Designing a Minibinder for a Plant NYN Domain

The binder covers a mostly helical surface of a NYN domain-containing protein from Brassicaceae, where hydrophobic side chains lie among polar and charged ones. All structures and binding effects here are model predictions, not experimental findings.

Target: MVVNYIAATPEYATAKIAVWWDLKGCPIPEGYDARRVRPSMEAAFKQRGYSGPVSITAYGDHKQTPDHLLRGLSSTGVALAHTIPEAHCNIMRLDWMDWQDCNPPPATMMLIFDGVDNVFSPNLVLEQQMTNYNLFVAYSYRPCKMSALVTSAEWLWESLLAGKRTQRFPKEETFEESVPDGFWSSS

Starting binder, 94 residues: GELQEKLRAQAEKLKEKKQKAEDRGQDQDFIDLIQELIDLIEDDADEDDIFDAAMALNEAAFEAGRRTDDVKDLNIATMVLDLAAIVALLILNN

Co-folded model of the target and the binder:
Amino acid sequence: MVVNYIAATPEYATAKIAVWWDLKGCPIPEGYDARRVRPSMEAAFKQRGYSGPVSITAYGDHKQTPDHLLRGLSSTGVALAHTIPEAHCNIMRLDWMDWQDCNPPPATMMLIFDGVDNVFSPNLVLEQQMTNYNLFVAYSYRPCKMSALVTSAEWLWESLLAGKRTQRFPKEETFEESVPDGFWSSS
Amino acid sequence: GELQEKLRAQAEKLKEKKQKAEDRGQDQDFIDLIQELIDLIEDDADEDDIFDAAMALNEAAFEAGRRTDDVKDLNIATMVLDLAAIVALLILNN
């Protein structure tokens, strides 16, 4: 089994880590304490040598999310962003682009998504080629388009929450091989 | 060549999104930037000029997406955002 991860470099080891989390695609498992999400992420980052301050924003429809989950997340400093399902990927996309304007490298971005073809917009690939942000991803199952991105760590979401080791995946593809007309997530 | 064919394919998609933006009454400066990129591609302009127009359109599409809370307008803006990024990437990776 091939493991795909890169140990932290000195300038990124203590740099801030910003997380954008699709609560619908990568939900909190039944019976899992929502208060455990932030500590589980922080532990996974520390296992990889990343000890910087962590900010987490969870995107979801508040009307469709049980109150105890929202309270559990809020109690551990997870920011909650209300979105309807039809718009959440696009709003997340605009939000991380806003964040980049105010937060130059060295910094780590983490994207937590399901439905993976919607996660990897051309702008993320363009930004990676134009900037030096470090990238983490997590997902419910590995997307076919992940090979277009250069990541320092990837997790299966359930494994991250369970405290399992960082997963590695086969060789990554370059952008040129992965830019078909159907790349973007909306019509 | 091959790059020009790929760029022209993106220009055809940009025309579709331009029409949607016009039908929605979106900002004229945004619409004009879409047309500018289309024109540069179809005129086989210098790659640096096409790249600069794509980056300008990418920024305008980002701003258009930030200015709206309408899902249809957001979707049009982010489709243009993606098309502009694809044009830029085609040039960067050529």

The binder engages mainly through helices 3 and 4. Each candidate edits the reference, the best design so far, and replaces it only by outperforming it.

Problem. Binder L74 rests against target A87 and N90, and binder L89 against target P122, V125 and L126, both from helix 4. Are L74I and L89Y predicted to help or harm the complex?

Solution. They harm it. I74 only grazes target N90 and L94, while Y89 meets V125 and Q129 but leaves P122 and L126. Looser hydrophobic packing may outweigh small gains elsewhere.

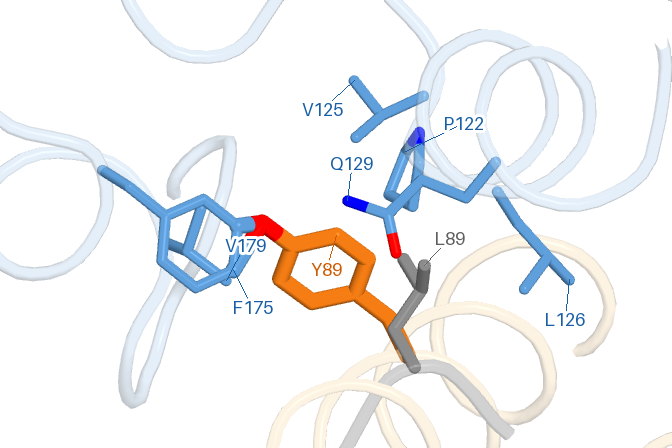
L89Y near target P122, V125, L126 and Q129, with the old side chain gray, the new orange and target residues blue. The close-ups each come from a single predicted structure, whose polar contacts are dashed; the text goes by what most predictions agree on, which may be fewer bonds.

Problem. On helix 3, binder F62 touches target L94, M97 and D98, while binder R67 has no lasting contact. Would F62K and R67K be worth keeping for predicted binding?

Solution. Yes, binding improves, and this becomes the reference. K62 still lies against L94 and M97 and adds a salt bridge to target D101; K67 stays unengaged. Lysine's greasy stem and charged tip plausibly suit this acidic edge, though neither edit is tested alone.

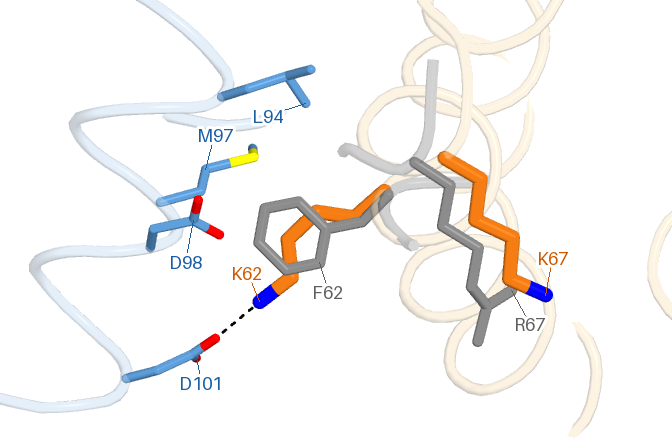
F62K and R67K with target L94, M97, D98 and D101.

Problem. Binder K17, on helix 1, brushes target S187, and binder L89 now also reaches target Q129 and F175. Is predicted binding better after K17E and L89I?

Solution. No, it is far worse, with no reliable placement of the binder. Isoleucine branches near the backbone and may fit poorly here, but the charge reversal could also contribute.

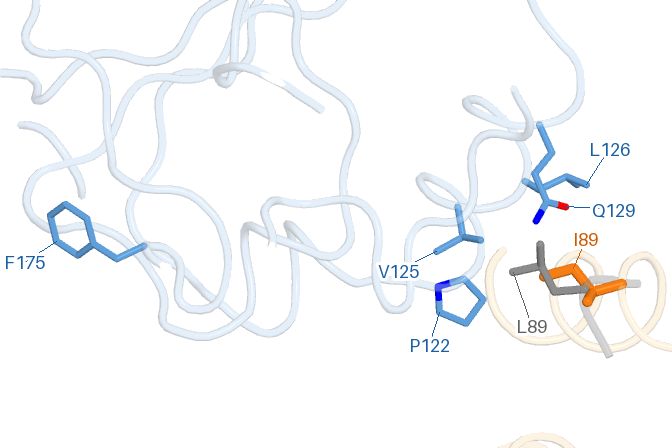
L89I among target P122, V125, L126, Q129 and F175.

Problem. Binder K17 skims target S187, and binder L81, on helix 4, sits against target R93, M97 and N123. Could K17M and L81F boost predicted binding?

Solution. No, they likely reduce it. M17 holds no contact, and F81 keeps the leucine's partners. The contacts offer no clear explanation.

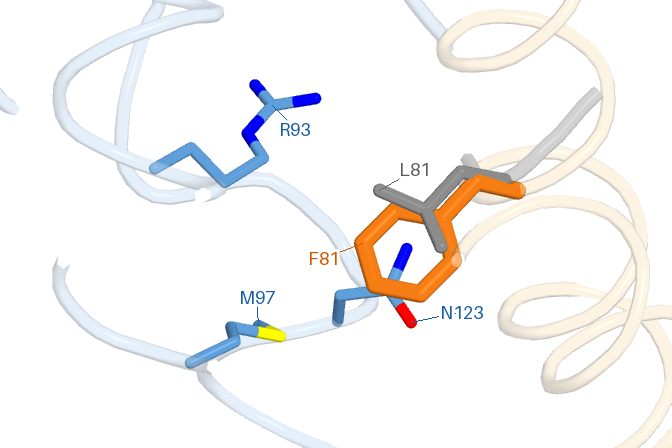
L81F beside target R93, M97 and N123.

Problem. Binder K62 pairs with target D101, and binder L92, on helix 4, touches target M130. Up, down or flat: predicted binding after K62I and L92F?

Solution. Sharply down. I62 keeps target L94 and M97 but cannot form the salt bridge, while F92 adds Q129 alongside M130. The missing charge is a plausible cause, though the bulkier F92 may share responsibility.

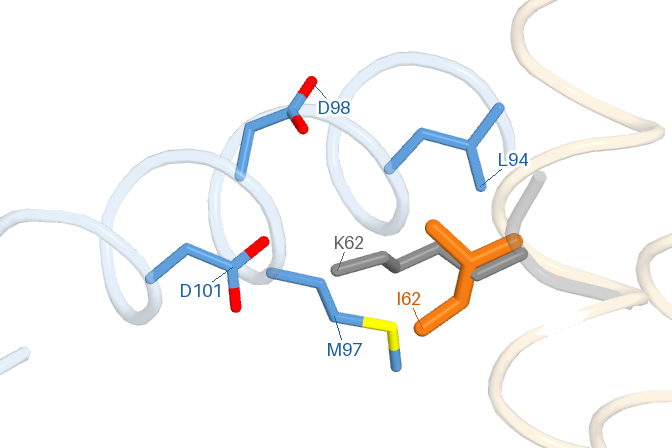
K62I with target L94, M97, D98 and D101.

Problem. Binder R66, on helix 3, forms salt bridges with target D95 and D98 and hydrogen-bonds to L94's backbone. Binder L74 touches target A87, N90 and I91. Do R66G and L74I hurt predicted binding?

Solution. Yes, badly; no dependable binding arrangement emerges. Glycine removes the charged side chain and tends to weaken helices, either of which could compound a poorer fit at binder position 74.

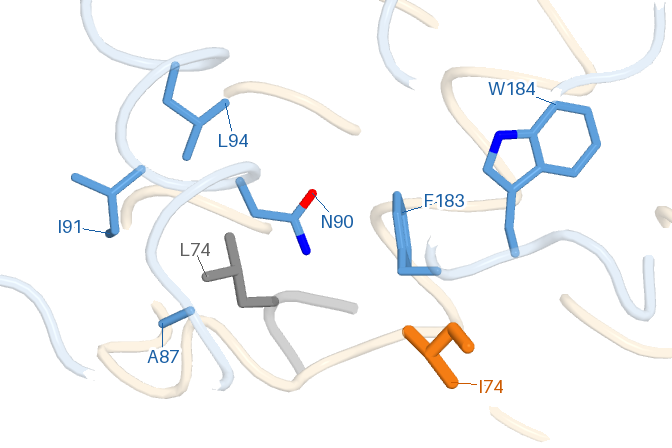
Overlay of L74I near target A87, N90, I91 and L94.

Problem. Binder M55, on helix 3, and A88, on helix 4, both touch target L126. Are M55E and A88H helpful or harmful to the modelled complex?

Solution. Harmful. H88 still meets L126, but E55 disengages, and binder L81 loses target R93. Polar replacements probably make poorer cover for a leucine.

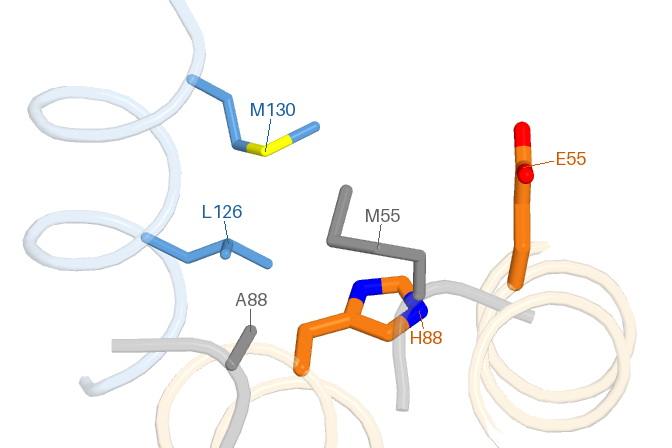
A88H and M55E near target L126 and M130.

Problem. On helix 4, binder V71 touches target E86, while binder D82 forms a salt bridge with target R93, hydrogen-bonds to N123 and contacts P122. Would V71L and D82I be worth adopting?

Solution. No, predicted binding declines steeply, and the binder sits differently. L71 lands on target L126, E127 and M130, and I82 on N90 and R93. Losing aspartate's polar bonds may remove what sets the orientation.

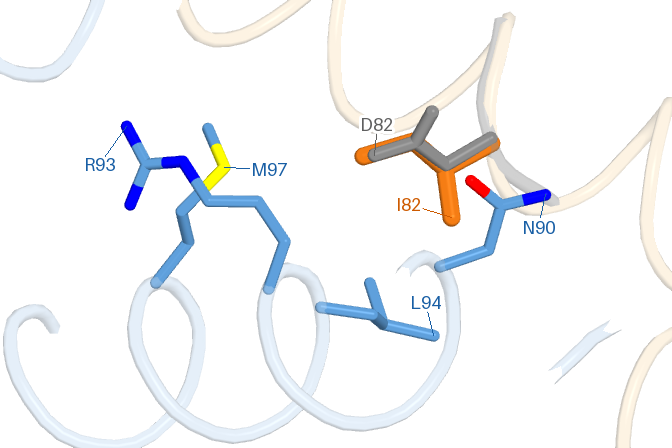
Overlay of D82I with target N90, R93, L94 and M97.

Problem. Binder R66 pairs with target D95 and D98, and binder V71 leans on target E86. Is computed binding better after R66Q and V71I?

Solution. It is much worse. The binder shifts, and neither new residue holds a contact. Neutral glutamine cannot form salt bridges, which may explain the slippage.

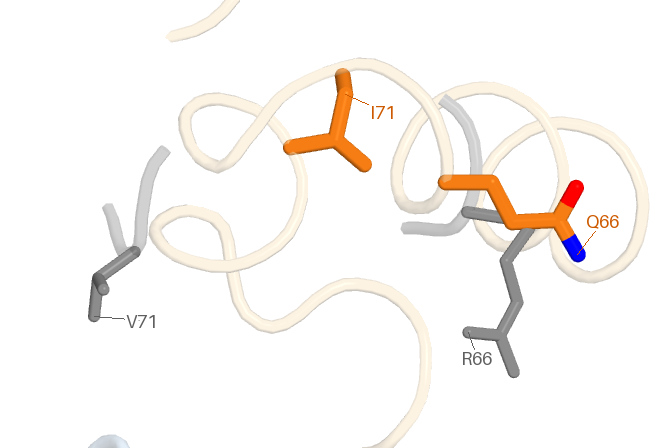
Overlay of R66Q and V71I, with no target residue close enough to draw.

Problem. Binder R66 engages target L94, D95 and D98, while binder N93, on helix 4, hydrogen-bonds to target Q129. Could R66K and N93A strengthen predicted binding?

Solution. No, they likely weaken it greatly, leaving the binder's position uncertain. Lysine keeps the charge but lacks arginine's broad hydrogen-bonding tip, and alanine cannot replace the bond to Q129. Either loss could matter.

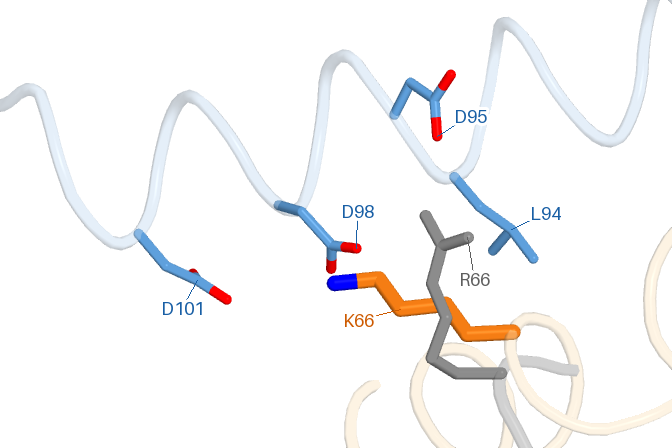
Overlay of R66K near target L94, D95, D98 and D101.

Problem. Binder K6, on helix 1, forms a salt bridge with target E176. Binder N75, on helix 4, hydrogen-bonds to target N90 and touches F183. Does predicted binding go up, down or stay flat after K6H and N75D?

Solution. Up, and both edits enter the reference. H6 has no lasting contact, while D75 keeps the N90 bond but leaves F183. These contacts do not explain the gain.

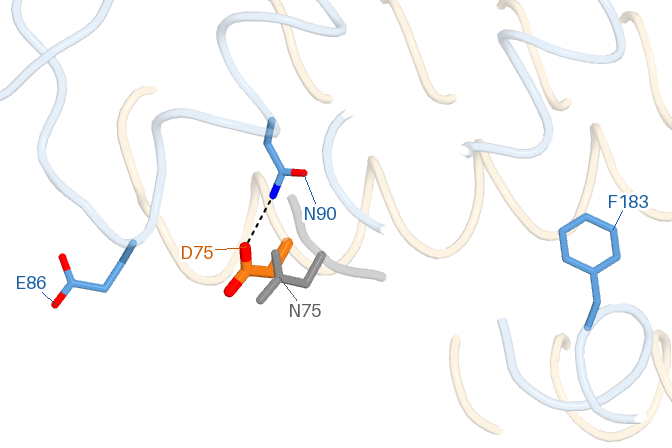
N75D beside target E86, N90 and F183.

Problem. Binder K62 pairs with target D101, and binder D82 with target R93. Do K62R and D82N hurt predicted binding?

Solution. No, it is essentially unchanged, so the reference stays. R62 forms salt bridges with target D98 and D101 and hydrogen-bonds to M97's backbone, while N82 holds R93 through a hydrogen bond. Both edits may be tolerated, or a gain may offset a loss.

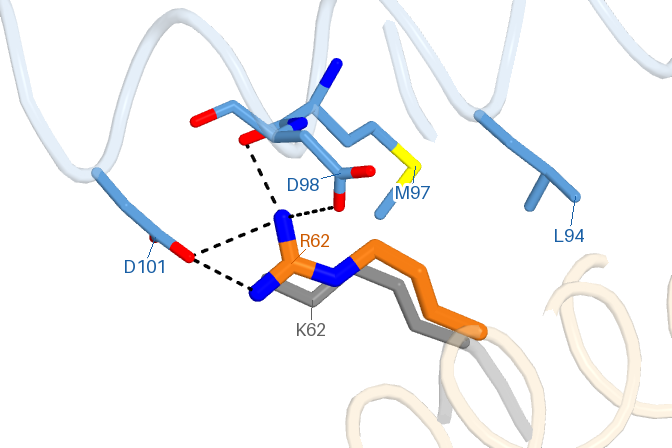
K62R with target L94, M97, D98 and D101.

Problem. Binder D82 meets target R93 and P122, and binder L89 now nestles among target P122, V125, L126 and W184. Are D82N and L89I predicted to be helpful or harmful?

Solution. Very harmful; the model finds no convincing complex. Suspicion falls on L89I, given its earlier showing, although D82N may be tolerable only alongside K62R.

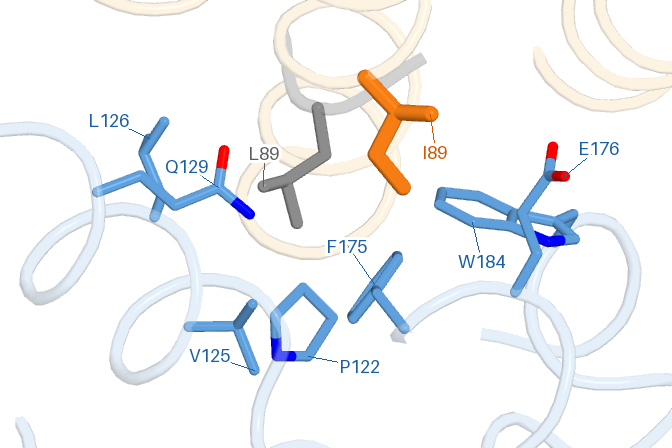
Overlay of L89I among target P122, V125, L126 and W184.

Problem. In this reference, binder R66 pairs with target D98, while binder L89 occupies the patch around target V125. Would R66K and L89A be worth keeping?

Solution. No, predicted binding declines. K66 preserves the salt bridge, but A89 only skims target L126 and Q129, and binder L74 loses target I91. Alanine is probably too small to cover the patch.

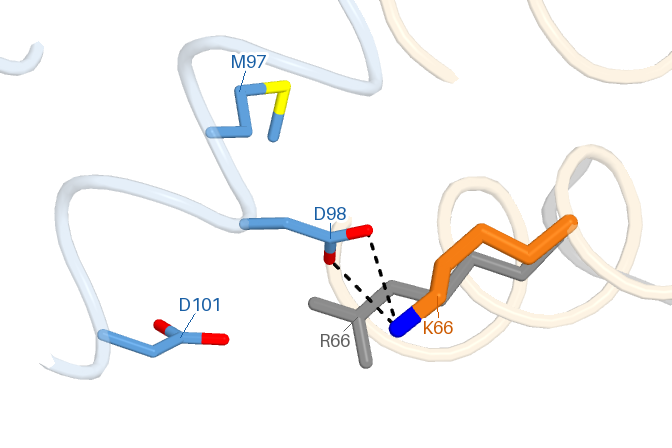
R66K near target M97, D98 and D101.

Problem. Binder A85, on helix 4, sits against target P122 and N123, one turn from binder L89 in its hydrophobic patch. Is modelled binding better after A85Y and L89I?

Solution. No, far worse. The binder shifts, placing Y85 on target M97 and E127, and I89 on L126 and M130. Helix 3 loses its hold on target N123, L126 and M130. Tyrosine may be too large here, though L89I again complicates the reading.

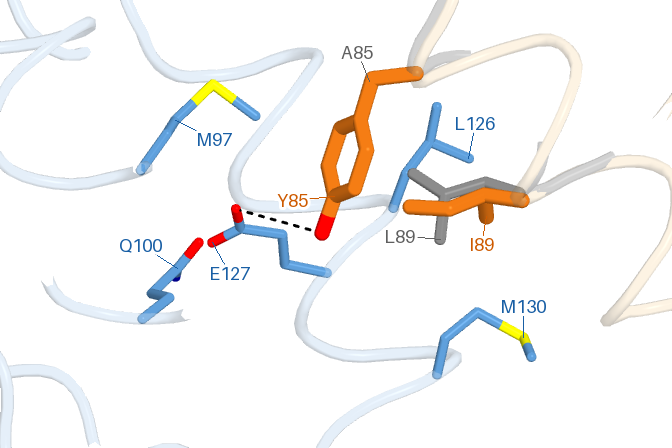
Overlay of L89I and A85Y with target M97, L126, E127 and M130.

Problem. Binder K62 contacts target L94, M97 and D101, and binder D75 hydrogen-bonds to target N90. Could K62F and D75N, both starting residues, boost predicted binding?

Solution. No, they likely reduce it severely, and the binder docks differently. F62 loses contact, while N75 moves to target M97, N123 and E127. The charges may help fix the orientation, although the starting design sits in the usual place without them.

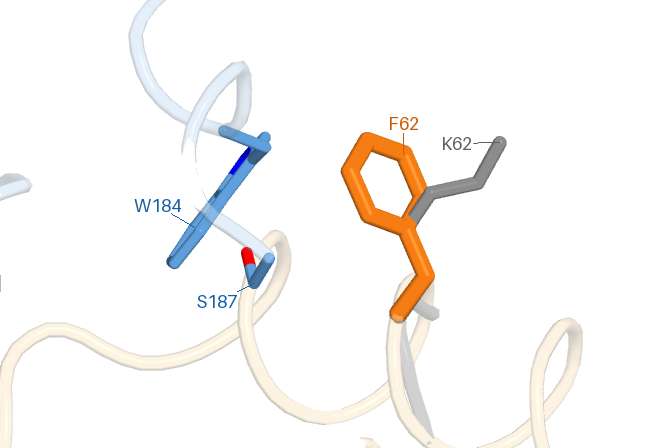
Overlay of K62F with target W184 and S187.

The best design carries K6H, F62K, R67K and N75D. It is predicted to bind better than the start, and its interface is modelled with confidence.

Final binder: GELQEHLRAQAEKLKEKKQKAEDRGQDQDFIDLIQELIDLIEDDADEDDIFDAAMALNEAAKEAGRKTDDVKDLDIATMVLDLAAIVALLILNN

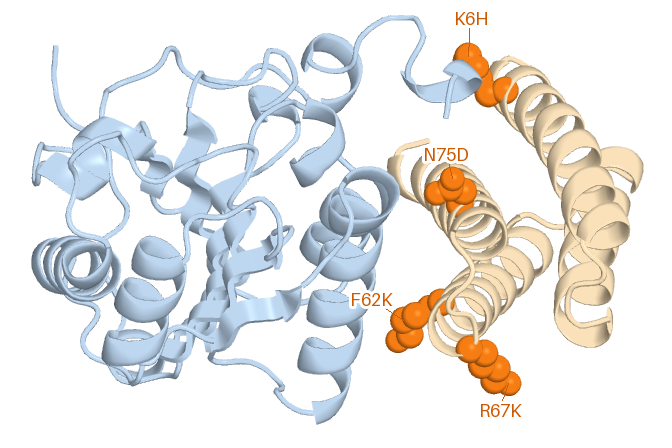
The final complex, with the target pale blue, the binder pale orange and side chains that differ from the start as orange spheres.

What does this target want? Since the edits come in pairs, single positions are judged by inference. The predictions favor positive side chains facing target D98 and D101: lysine or perhaps arginine at binder position 62, and arginine at 66. They favor polar partners in the middle, with binder D75 and T78 meeting target N90, binder D82 meeting target R93, and binder N58 meeting target N123.

Around target P122, V125 and L126, they favor close hydrophobic packing from binder L89 and M55 and the small A85 and A88. Leucines at binder positions 74 and 81 and the bond from binder N93 to target Q129 are also worth preserving.

The predictions argue against neutral residues at binder positions 62 and 66, a hydrophobic one at 82, polar ones at 55 and 88, and a large ring at 85. Even isoleucine is suspect at 74 and 89, where every candidate that replaces leucine is predicted to bind less well.